Client: The target is a four helix bundle protein from Pseudanabaena, possibly just one domain of it. The site mixes exposed hydrophobic side chains with charged groups and loop backbone. How does a helical minibinder cover the greasy parts without leaving the polar ones unpartnered?

Target sequence: MSRDFITKYQELRVYQLAFEAAMSLRELEYELPEREKTLLAEPMLLAARLVFIHVAAAWHKRYAYRAFITGISEAAAQAAKAQSWIEFAVTCGYFDAEKGQEIYRQYDEIITALGRMSENASAWLVRGK

Starting binder: MDEAAFDAFKDSVIDAINDAMVDGPTPENRRALRSSLARLRRMPSSPEVRRAISQVERFLRAA

Consultant: Every structure and outcome here is computed, inferred from how a model rates the interface, and none is measured. Initially, the binder's first and third helices surround target F5, while binder D15 and D19 form salt bridges with target R13.

Client: What does A20L/P47E do?

Consultant: The modelled interface improves, and this mutant becomes the working design. In helix 1, A20 grazes target W124, whereas L20 grazes target R116. Position 47, in helix 3, has no steady contact either way. The pose shifts, bringing binder I14 onto target F5 and binder I17 onto target W124, but neither edit can be credited alone.

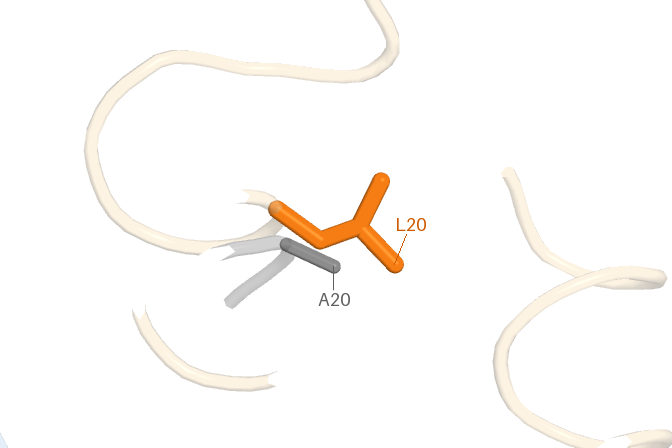
A20L with the old binder laid onto the new pose, old side chain gray and new orange; target residues, blue in these close-ups, are too distant to appear. Dashes in these pictures mark polar contacts in a single prediction; the discussion ignores those that don't recur across predictions.

Client: And G24F?

Consultant: It is much less likely to bind, by the model. Binder G24 lies in a loop, just brushing target R116, and with phenylalanine no reliable pose emerges. The loop may need glycine's flexibility or lack room for a ring.

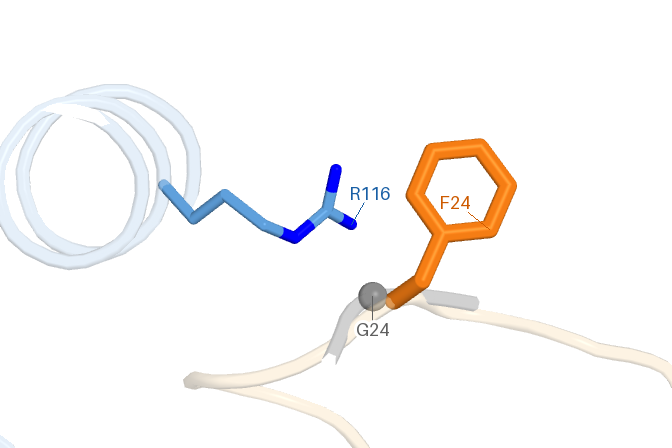
G24F beside target R116.

Client: How about K10R/Q55V/A63V?

Consultant: The modelled interaction gets weaker. Binder R10 rests against target F5 as lysine does, but the valines lose the light contacts of Q55 with target D4 and F5, and of terminal A63 with target N120. Binder M21 also leaves target M117 and N120. The responsible edit is unclear.

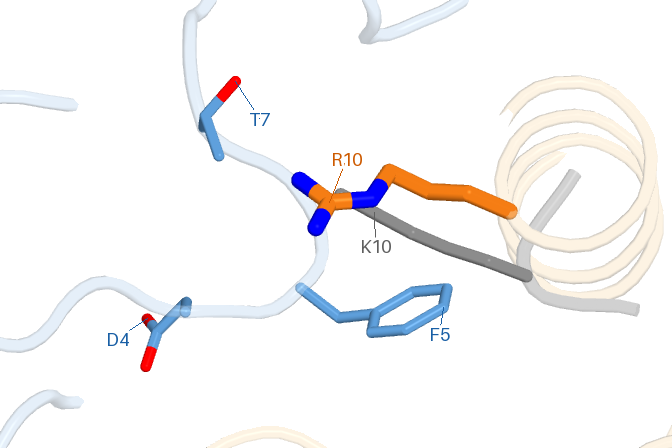
K10R with target D4, F5 and T7.

Client: What happens with F6V/K10R/G24A?

Consultant: The modelled interface deteriorates sharply, leaving no dependable pose. In the working design, F6 lies against target R3 and K10 against target F5. Shrinking F6 could remove support, and replacing G24 could again strain the loop, but these effects cannot be separated.

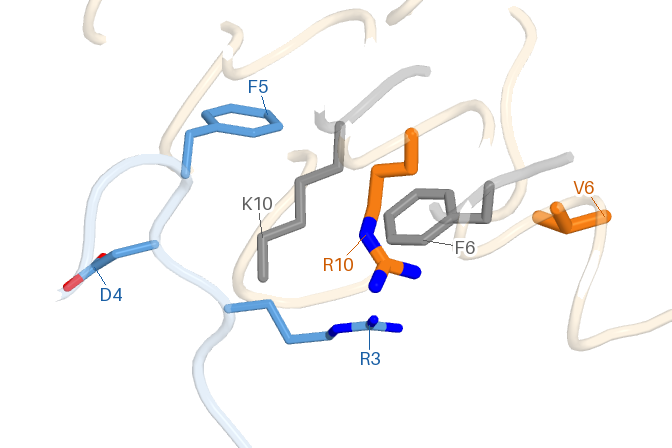
K10R and F6V, laid onto the earlier design's pose, with target R3, D4 and F5.

Client: What about A5E/F59M?

Consultant: By the model, binding is less likely, and the pose is uncertain. Binder A5 has no steady target contact, while F59 in helix 3 sits against target A123 and W124. A flexible methionine may suit that surface less than a flat ring, though A5E could also contribute.

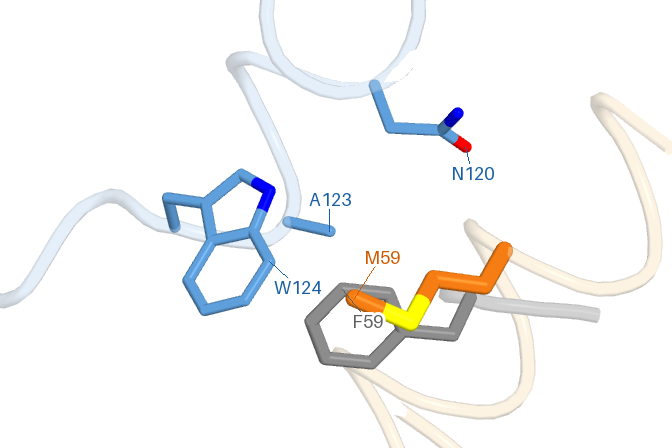
F59M with target N120, A123 and W124.

Client: And V13P/V22N/V56I?

Consultant: The modelled interaction gets far weaker, with no trustworthy pose. Binder V13 ordinarily contacts target F5, which V56 only skims, and V22 nestles against target R13, L17 and E109. Proline probably disrupts helix 1, and asparagine puts a polar group where valine offers hydrocarbon.

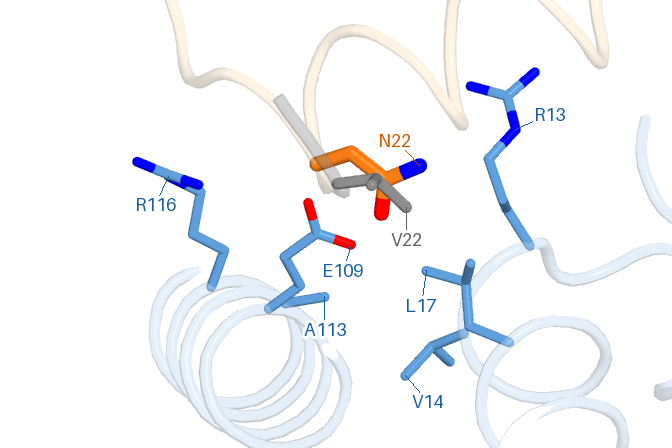
V22N with target R13, V14, L17, E109, A113 and R116.

Client: What does K10R do alone?

Consultant: The modelled interface is essentially unchanged, so the working design stays. Arginine keeps lysine's contact with target F5 and adds hydrogen bonds to target T7 and the D4 backbone, plus a salt bridge to target E11. Meanwhile, binder I17 loses target W124 and binder M21 loses target R116, perhaps cancelling the gain. This suggests that the other edits drive the earlier setbacks involving K10R.

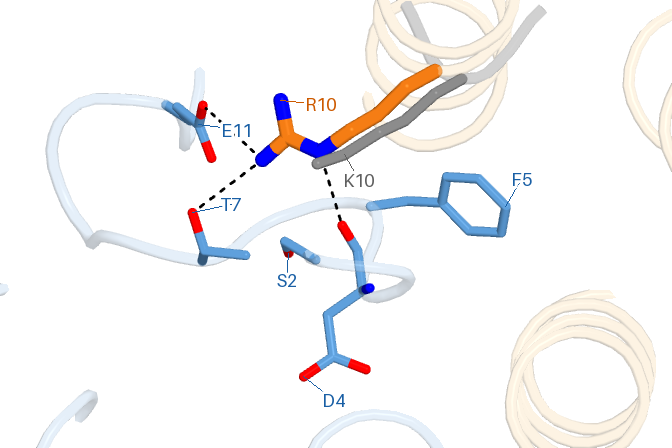
K10R with target S2, D4, F5, T7 and E11.

Client: How does F6P/L20W/V22D fare?

Consultant: Binding becomes far less likely, by the model, and no pose is convincing. Proline removes the ring that meets target R3, tryptophan adds bulk where leucine just reaches target R116, and aspartate puts a negative charge near target L17 and E109. Any of these could be costly.

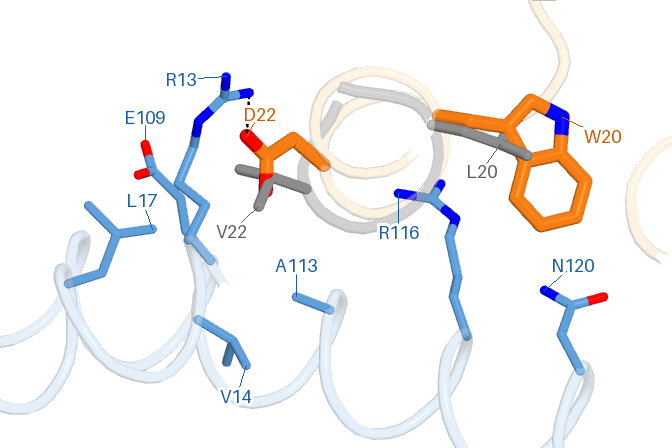
V22D and L20W with target R13, L17, E109 and R116 among their neighbours.

Client: And F59H?

Consultant: The modelled interaction gets stronger, and the working design takes this edit. Histidine contacts target A123 and W124 just as phenylalanine does, so a smaller, more polar ring appears to suit this spot. Elsewhere, binder Q55 settles against target F5, and binder M21 trades target R116, N120 and W124 for V14 and A113. The local contacts alone do not explain the gain.

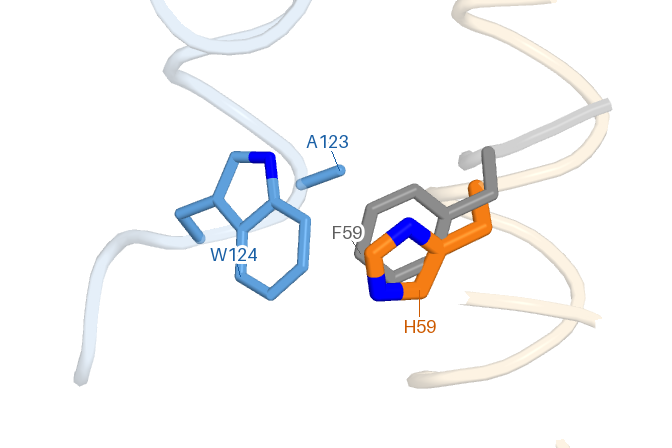
F59H with target A123 and W124.

Client: What about K10R/M21N?

Consultant: This mutant is more likely to bind, by the model, and both edits are carried forward. Binder R10 stays on target F5, without lysine's close approach to the positive target R3. Binder M21 leans on target V14, A113 and M117; N21 instead hydrogen bonds to the target A113 backbone and contacts target W124, keeping the backbone bond to target R116. Since K10R alone is neutral in an earlier design, the small amide is the likelier contributor, though it is not isolated.

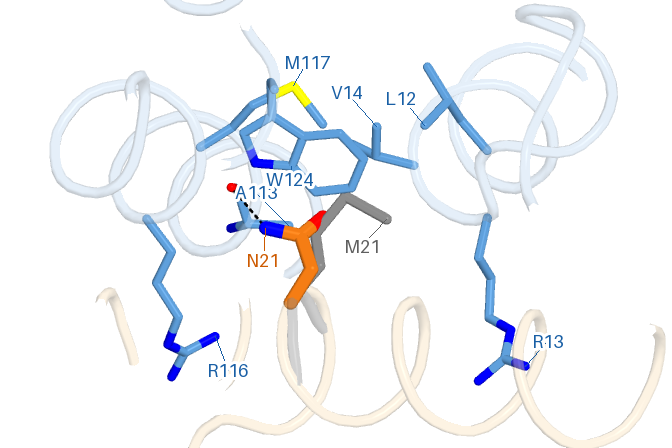
M21N with target A113, R116, M117 and W124 among its neighbours.

Client: And I17T/R58L/A63D?

Consultant: There is a steep deterioration in the modelled interface. Binder I17 fits against target I6 and W124, which the smaller, polar threonine hardly reaches. L58 keeps arginine's contact with target A123 but loses target R127, a like charge, and D63 loses alanine's slight touch on target N120. The salt bridge from binder D15 to target R13 also goes. Lost hydrophobic cover at 17 is one plausible cause.

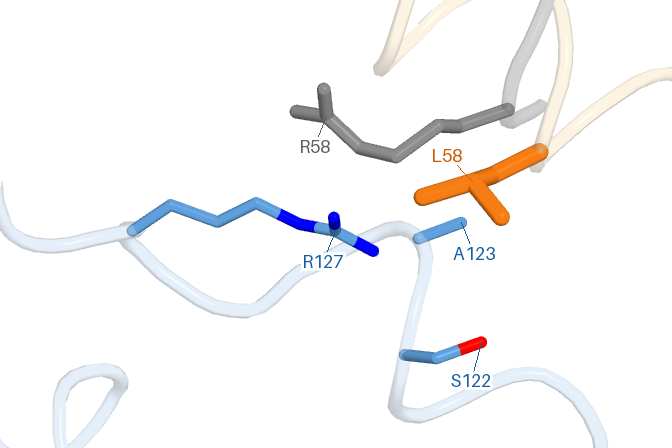
R58L with target S122, A123 and R127.

Client: What comes of N18M/A52V?

Consultant: The modelled interaction weakens greatly, and the binder has no reliable placement. Binder N18 hydrogen bonds to the backbone of target E11 and R13, which methionine's side chain cannot replicate. Binder A52 already meets target F5, so valine may crowd it.

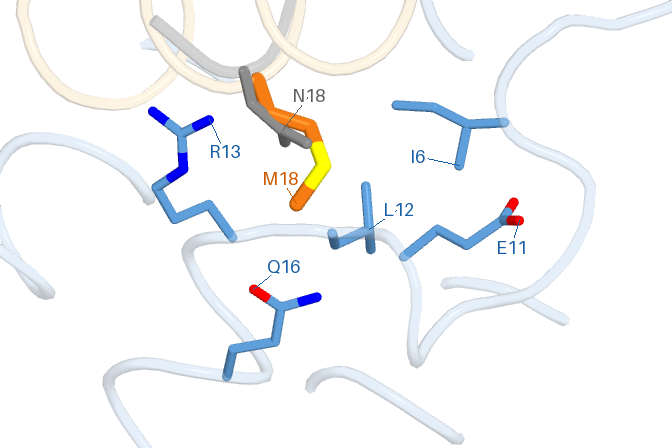
N18M, laid onto the earlier design's pose, with target I6, E11, L12, R13 and Q16.

Client: How about I14F/E48K/H59N?

Consultant: The model makes binding much less likely and finds no credible pose. Three contacts change together: binder I14 with target F5 and I6, binder E48 with target M1, and binder H59 with target A123 and W124. Added bulk, reversed charge or the missing ring could each be responsible.

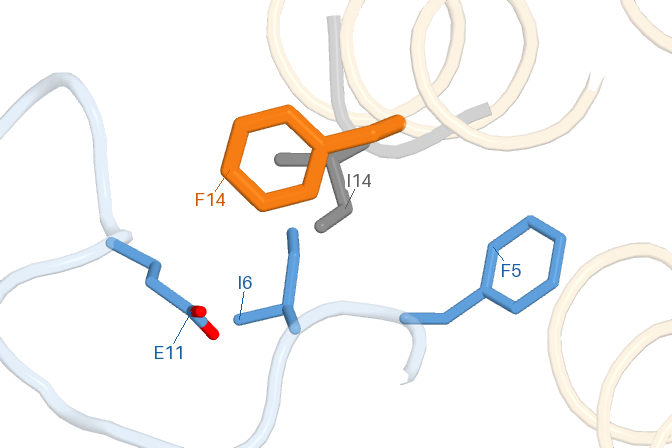
I14F with target F5, I6 and E11.

Client: And D23E/A52G?

Consultant: The modelled interaction holds about steady, and neither edit is adopted here. Binder D23 sits near the like-charged target E109, while the longer glutamate brushes target R13 and R116. Glycine at 52 retains only a faint contact with target F5, which binder F6 now meets. Any relief of repulsion brings no net benefit.

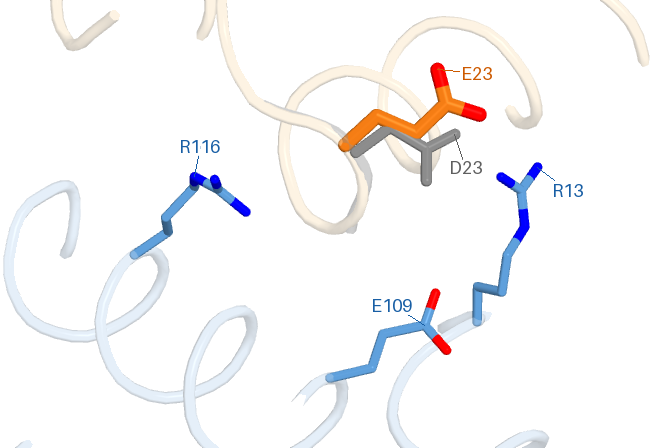
D23E with target R13, E109 and R116.

Client: What about S36H/A52G?

Consultant: By the model, it is about as likely to bind, so the working design stands. Position 36 in helix 2 has no steady target contact with either side chain. G52 again eases off target F5, and binder R58 gains a salt bridge to target D4 as binder Q55 loses its hydrogen bond there. Alanine's methyl group seems dispensable.

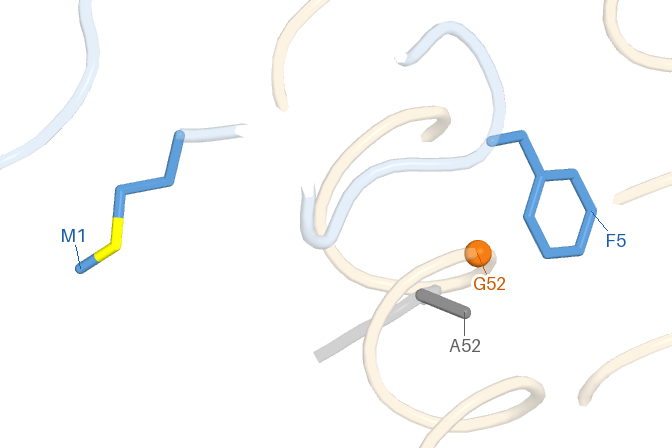
A52G with target M1 and F5.

Client: And R51L/A52G/Q55A?

Consultant: The modelled interface improves, and all three edits join the working design. Binder R51 has no steady contact, whereas leucine lies across target R3, D4 and F5. A55 gives up glutamine's hydrogen bonds to target D4 and the F5 backbone, and G52 only skims F5. Binder R58 gains a salt bridge to target D4 and a hydrogen bond to the target A123 backbone, although binder N21 loses its bond to target A113. Smaller neighbours may let leucine approach the target loop, but no edit is isolated.

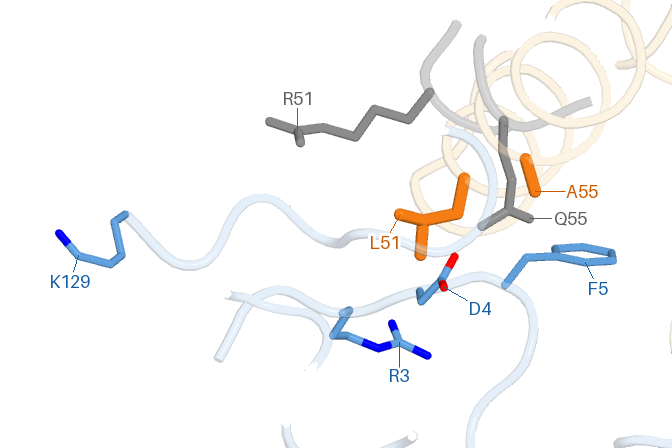
Q55A and R51L with target R3, D4, F5 and K129.

Client: Which design is best overall?

Consultant: That one, carrying K10R/A20L/M21N/P47E/R51L/A52G/Q55A/F59H. By the model, it is far more likely to bind than the starting binder, and its interface is confidently predicted.

Final binder: MDEAAFDAFRDSVIDAINDLNVDGPTPENRRALRSSLARLRRMPSSEEVRLGISAVERHLRAA

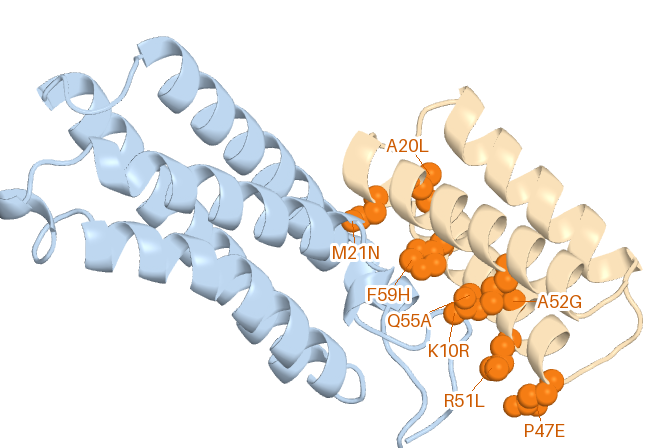
The final complex, target pale blue and binder pale orange, with side chains that differ from the start as orange spheres.

Client: So what does this target want from a binder?

Consultant: The predictions favor hydrophobic cover for target F5 and I6, supplied by binder V13, I14, I17 and L51, with small residues at 52 and 55. They favor an amide at binder 18 for the target backbone at E11 and R13, asparagine at 21 beside target W124, and valine at 22 against target L17. At binder 59, histidine is preferred to phenylalanine against target A123 and W124. Salt bridges surround these contacts: binder D15 and D19 with target R13, binder R10 with target E11, and binder R58 with target D4.

The predictions argue against a bulky replacement for binder G24. More tentatively, since those edits come in combinations, they disfavor proline in helix 1, polar residues at 17 or 22, extra bulk at 14 or 52, and losing the amide at 18 or the ring at 59.